# Fitting a minibinder to a phosphopantetheine-binding protein

The target is a small phosphopantetheine-binding protein from Pseudomonadota, or possibly one domain of it. The site covers one face of a helix, where isoleucine and valines sit among charged residues, along with neighboring loops and short helical stretches.

Target sequence: MNTELAQILGDILSVDRPLDGSESLSILGLDSLSVIRLVVKIEEDLHIRFPEEALQASTFLTVDSLSAVVSDLVKDAGI

The starting binder has 83 residues and meets the site with two helices.

Starting sequence: SLEEQIERKIELMERLERRKKYPKKAKPIEKALLKKLREAGDDLKAEAEAAAEVKFIDMMIEGLELYYVEVEAELEALLAAAQ

All structures and binding effects here come from computation, not laboratory measurement. Each step applies one or more script-chosen mutations to the baseline, the best design so far.

## The binder's two helices

Might the R18K variant be expected to bind more poorly? No, predicted binding is similar. Position 18, on the binder's first helix, has no steady target contact as arginine or lysine, and the swap preserves its positive charge. The baseline stays.

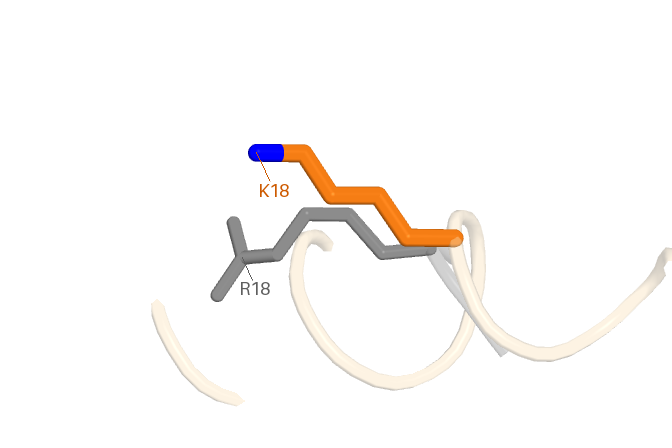
R18K, with no target residue near enough to draw; close-ups show the old side chain in gray, the new one in orange and target residues in blue. In every panel, a dashed line is a polar contact in that particular model; the text follows the consensus of the predictions, so the two can differ.

Would A52M be a gain or a loss for binding? Neither, in the prediction. On the binder's second helix, Ala52 only grazes the target's Ala57. Methionine also reaches Leu61, but both contacts are glancing, probably too light to matter. The mutation is set aside.

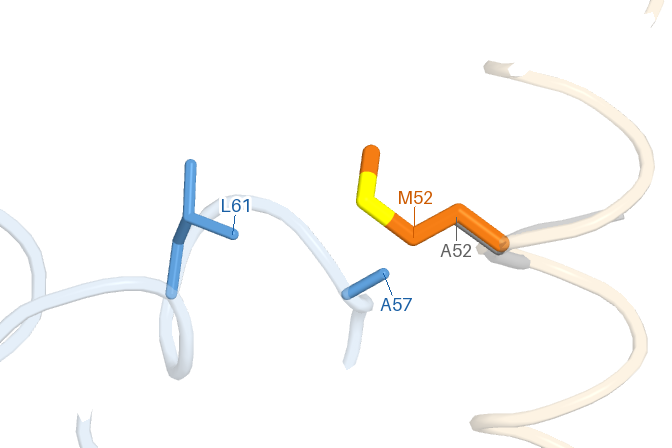
A52M beside the target's Ala57 and Leu61.

If Y22N, M59Y, G63L and E70Q were adopted together, would they be worth keeping? No, predicted binding falls sharply. The variant has no reliable docked position, so only the old contacts can guide us. The binder's Tyr22 rests on the target's Leu55, Met59 lies against Asp31, Ser32 and Val35, and Glu70 forms a salt bridge with Arg37. Binder Gly63 skims Ser32 and Ile36.

Larger side chains at 59 and 63 may crowd that surface, while the other mutations remove a ring and a charge. No single one can be blamed.

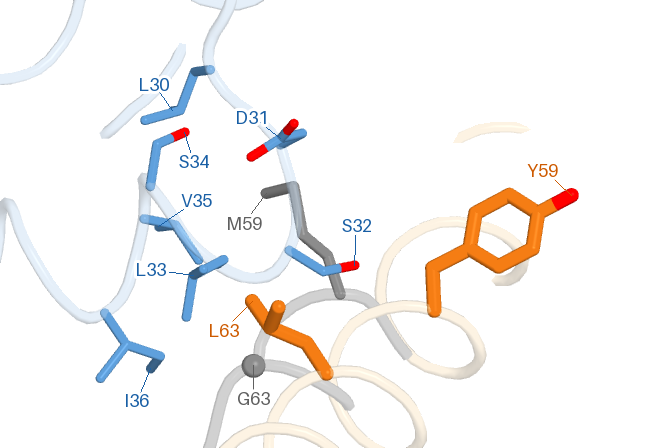
M59Y and G63L laid onto the baseline's pose, near target residues Leu30 through Ile36.

Would L66M tighten or loosen the grip on the target? Neither, the model suggests. On the second helix, Leu66 just brushes the target's Leu33, and the flexible methionine settles against it more fully. That hydrophobic pairing brings no clear predicted benefit, so leucine stays.

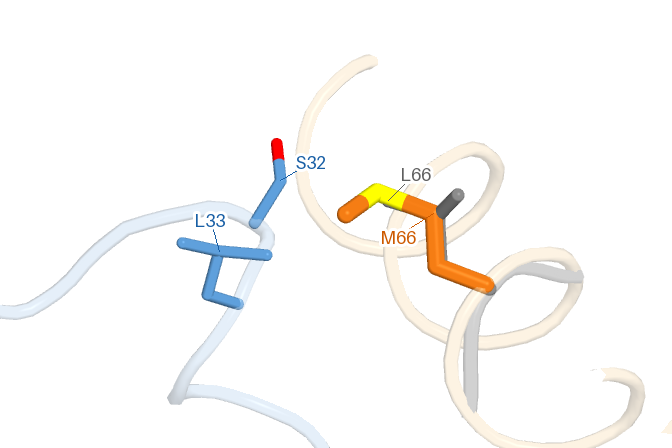
L66M next to the target's Ser32 and Leu33.

## The target's helix face and its surroundings

Should I prioritize L12F, L16F, Y22S and Y67R as a set? No, predicted binding is far worse. The binder's Phe12 still meets the target's Val40, as leucine did, but Phe16 loses leucine's light touch on Ile36 and Val40, and Ser22 gives up Leu55. Replacing Tyr67, which lies on Ile36 and Arg37, with arginine keeps Ile36 and adds Leu33, but puts a positive charge close to Arg37.

The binder's Arg19 also loses its salt bridge to Glu43 and its hydrogen bond to the Phe50 backbone. The first helix may be seated differently, and new contacts from binder Arg8 and Leu66 evidently do not compensate.

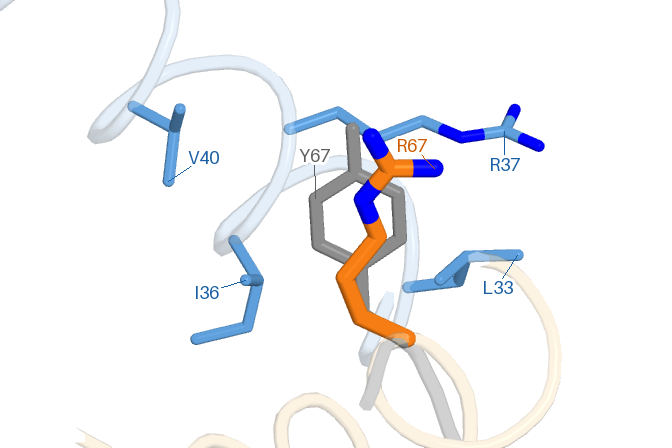
Y67R among the target's Leu33, Ile36, Arg37 and Val40.

Is A52L an improvement over the baseline? No, it is predicted to be on par. Like methionine, leucine only grazes the target's Ala57 and Leu61, though the binder's neighboring Glu53 now leans on Ala57. Extra hydrophobic bulk at 52 seems to buy little by itself, and alanine stays.

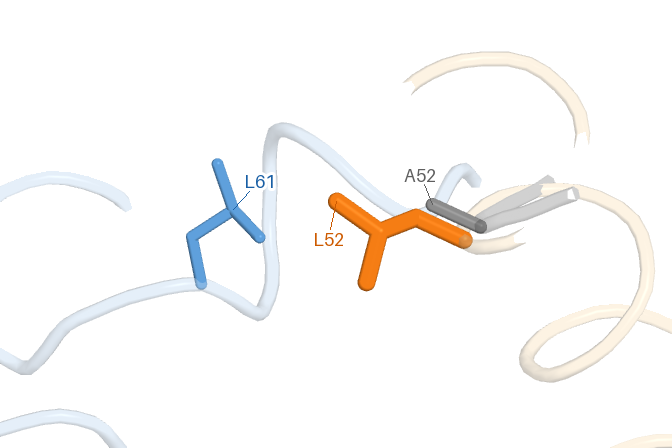
A52L near the target's Leu61.

Might K21Y be expected to weaken binding? No, it should bind about as well. Neither lysine nor tyrosine at this first-helix position holds a steady target contact, so the ring apparently has nothing to work with. The baseline is unchanged.

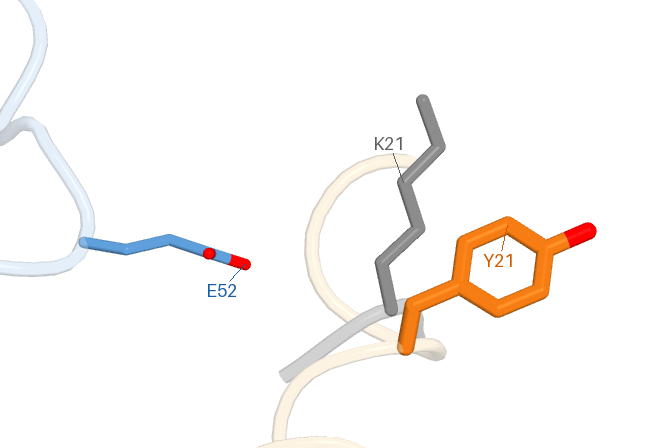
K21Y with the target's Glu52.

Would R19Y be a gain or a loss? A predicted gain. On the first helix, Arg19 forms a salt bridge with the target's Glu43 and a hydrogen bond to the Phe50 backbone, but it also sits near the positive Arg49. Tyrosine trades these for packing against Val39, Glu43 and Leu55, plus a hydrogen bond to Glu43. The binder's Arg18 also comes to rest against Arg49.

The likely lesson is that this spot is partly hydrophobic and partly polar. A ring can cover the hydrophobic floor while a hydroxyl satisfies the glutamate, with no charge to repel Arg49. R19Y joins the baseline.

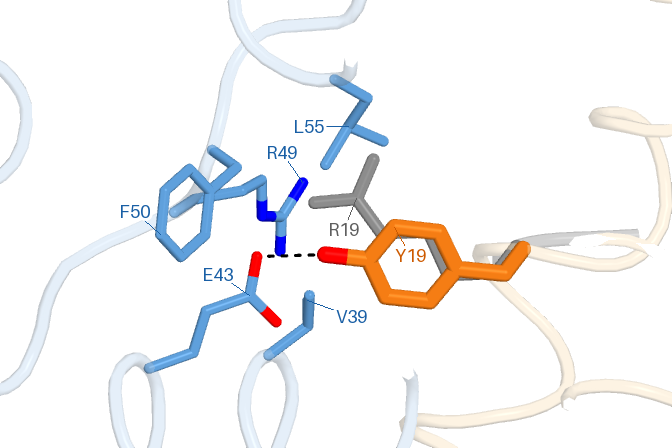
R19Y amid the target's Val39, Glu43, Arg49, Phe50 and Leu55.

If R15I, E53A, E62D and Y67K were adopted, would they be worth keeping? Not especially, as predicted binding barely changes. The binder's Ile15 keeps arginine's packing on the target's Val40 and Glu44, and Lys67 keeps tyrosine's on Ile36 and Arg37. Ala53 loses its hold on Gln56 and the Ala57 backbone, and the shorter Asp62 loses a hydrogen bond to Ser32.

Elsewhere, the salt bridge from binder Glu70 to Arg37 disappears, while one forms from binder Arg8 to Glu44. Gains and losses may be canceling, and none of the mutations is kept.

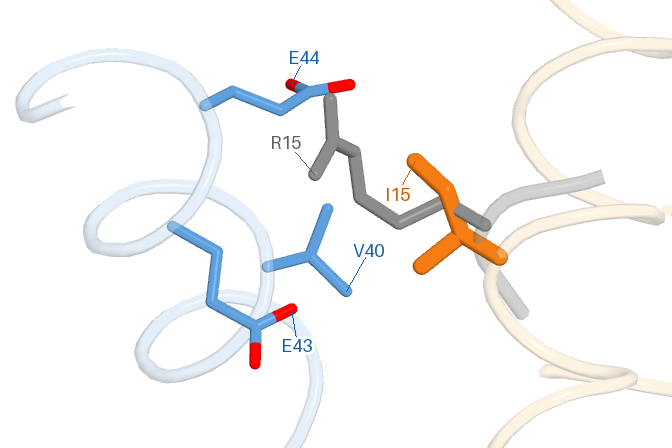
R15I facing the target's Val40, Glu43 and Glu44.

Would Y67H tighten or loosen the grip? Loosen it, according to the prediction. Both residues at this second-helix position lie against the target's Ile36 and Arg37, so the contacts alone do not explain the drop. Histidine is shorter than tyrosine or the lysine just tried, and may cover that surface less well. Tyrosine stays.

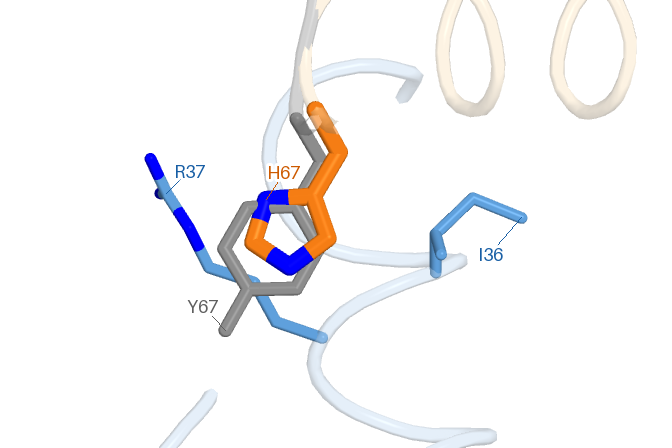
Y67H against the target's Ile36 and Arg37.

## The target's stretch from Leu55 to Leu61

Should I prioritize E53Q when choosing binders to make? There is no particular reason to, since predicted binding is about the same. Like glutamate, the binder's Gln53 lies against the target's Gln56 and hydrogen-bonds to the Ala57 backbone, although its packing on Ala57 fades. The charge appears dispensable, and the baseline stands.

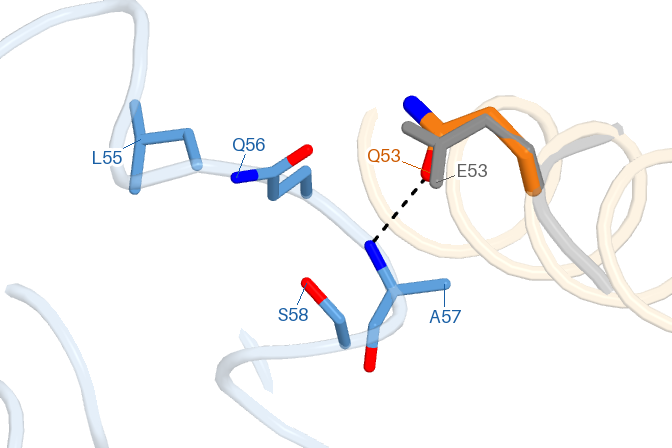
E53Q alongside the target's Leu55, Gln56, Ala57 and Ser58.

Is the combination of P23Q, A52M, E53Q and L64I an improvement over the baseline? Yes, a predicted improvement. On the first helix, Pro23 has no steady target contact, whereas glutamine hydrogen-bonds to the backbone of the target's Leu55. The binder's Met52 and Gln53 behave as they did singly, and Ile64 takes over leucine's contact with Ile36. Salt bridges also appear from binder Glu11 to Arg49 and from binder Arg15 to Glu44, while binder Arg18 leaves Arg49.

Because A52M and E53Q each made little difference alone, the new hydrogen bond is a tempting explanation. But neither P23Q nor L64I is tested separately, so the credit belongs to the group. All four enter the baseline.

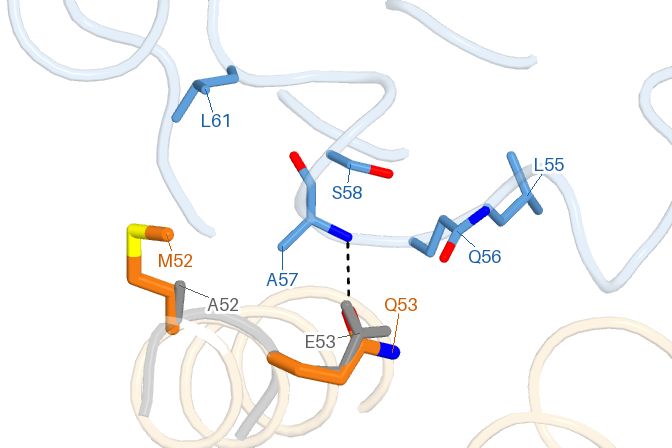
E53Q and A52M near the target's Leu55, Gln56, Ala57, Ser58 and Leu61.

## The first helix and the target's charged patch

Might R18M be expected to bind more poorly? No, binding should be similar. The binder's Arg18 now only brushes the target's Glu52, and methionine holds no steady contact. Binder Tyr19 and Tyr22 shed some contacts, while Lys25 gains a salt bridge to Glu52. Position 18 again seems tolerant, and arginine stays.

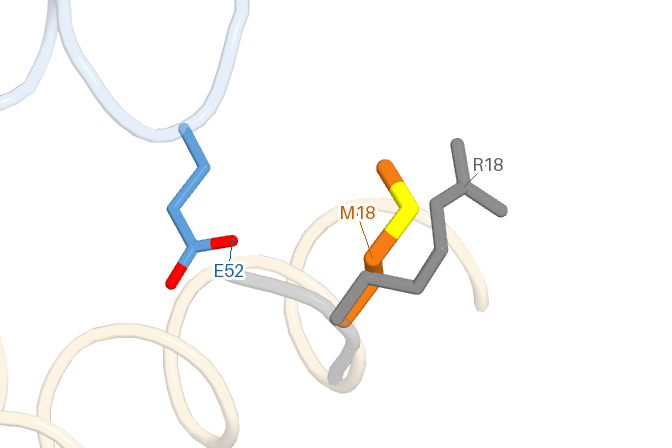
R18M near the target's Glu52.

Would L12M, R15W, L16M and R18H together be a gain or a loss? A large predicted loss. The binder's Leu12 rests on the target's Val40 and Leu16 on Ile36, and neither methionine keeps a steady contact. His18 makes none either. Trp15 lands on Val39 and Val40, giving up arginine's salt bridges to Glu43 and Glu44.

Binder Glu11 also loses Arg49, and Tyr19 loses its packing on Glu43 and its hydrogen bond to the Phe50 backbone. The bulky tryptophan may shift the helix, but its effect cannot be separated from the others.

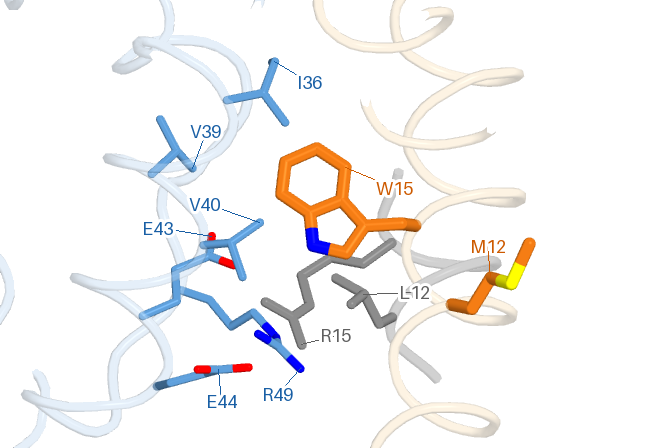
R15W and L12M opposite the target's Ile36, Val39, Val40, Glu43, Glu44 and Arg49.

If R15Y, Y22D, Q53I and G63M were adopted, would they be worth keeping? No, predicted binding declines steeply, and the model finds no dependable arrangement for the complex. Tyr15 cannot form arginine's salt bridges, and Ile53 lacks glutamine's hydrogen-bonding side chain. Asp22 puts a negative charge where the binder's tyrosine lies against the target's Glu52 and Glu53, and Met63 adds bulk near Ser32 and Ile36. Any of these could contribute.

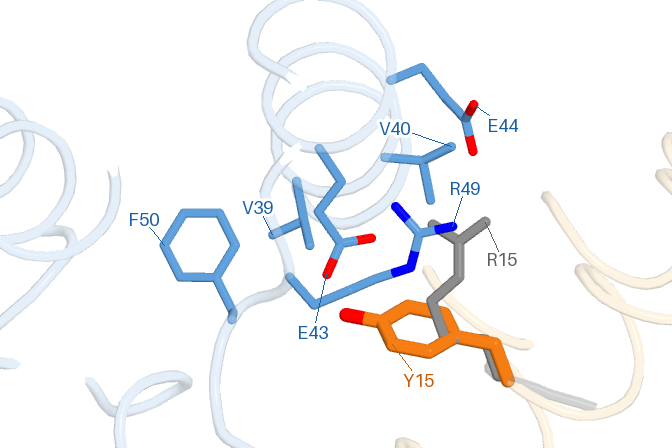
R15Y laid onto the baseline's pose, near the target's Val39, Val40, Glu43, Glu44, Arg49 and Phe50.

Would R15E tighten or loosen the grip? Probably neither, in the model. The binder's Arg15 bridges to the target's Glu43 and Glu44, while Glu15 loses both and sits near the like-charged Glu43. Binder Glu11 loses its bridge to Arg49 too. Relief of repulsion between Arg15 and Arg49 may offset some of this, but the contacts do not fully explain the tolerance. Arginine stays, though its salt bridges look inessential.

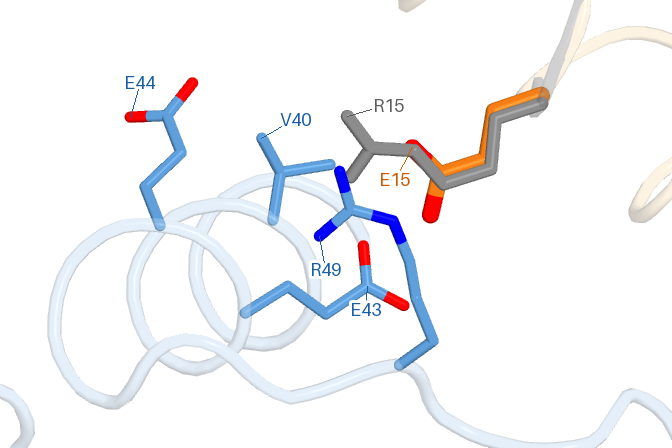
R15E beside the target's Val40, Glu43, Glu44 and Arg49.

## What this target wants

The best design carries R19Y, P23Q, A52M, E53Q and L64I. It is predicted to bind far better than the start, with a confidently modelled interface.

Final sequence: SLEEQIERKIELMERLERYKKYQKKAKPIEKALLKKLREAGDDLKAEAEAAMQVKFIDMMIEGIELYYVEVEAELEALLAAAQ

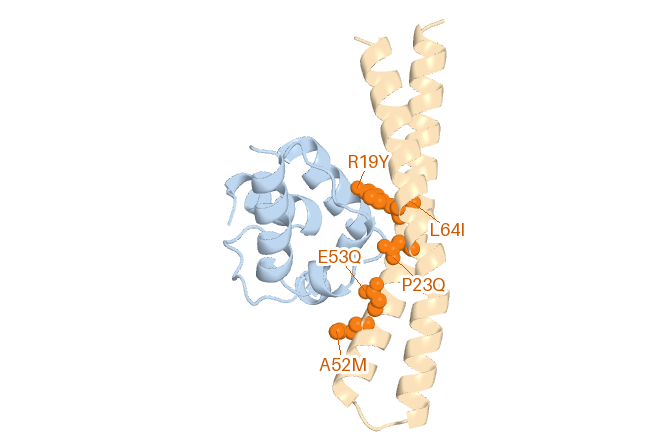
The final complex, with the target in pale blue, the binder in pale orange and side chains that differ from the start as orange spheres.

The predictions favor hydrophobic coverage of the target's Val35, Ile36, Val40 and Leu55. The binder supplies it through Leu12, Leu16, Phe56, Met59, Met60 and Ile64, though these roles are read mainly from contacts. The clearest single preferences are tyrosine over arginine at binder position 19, where it combines packing with hydrogen bonding, and tyrosine over histidine at 67, against the target's Ile36 and Arg37.

At binder positions 23 and 53, the favored design uses glutamines to reach the target's backbone at Leu55 and Ala57. Binder positions 18, 21, 52 and 66 accept the substitutions tried, and even a charge reversal at 15 is tolerated.

The predictions argue against combinations that replace the binder's Tyr22 with a small polar residue, enlarge Gly63, swap out Leu12 and Leu16 together, or put an aromatic ring at 15. Each appears only in variants with far worse predicted binding, but always alongside other mutations, so their individual costs remain uncertain.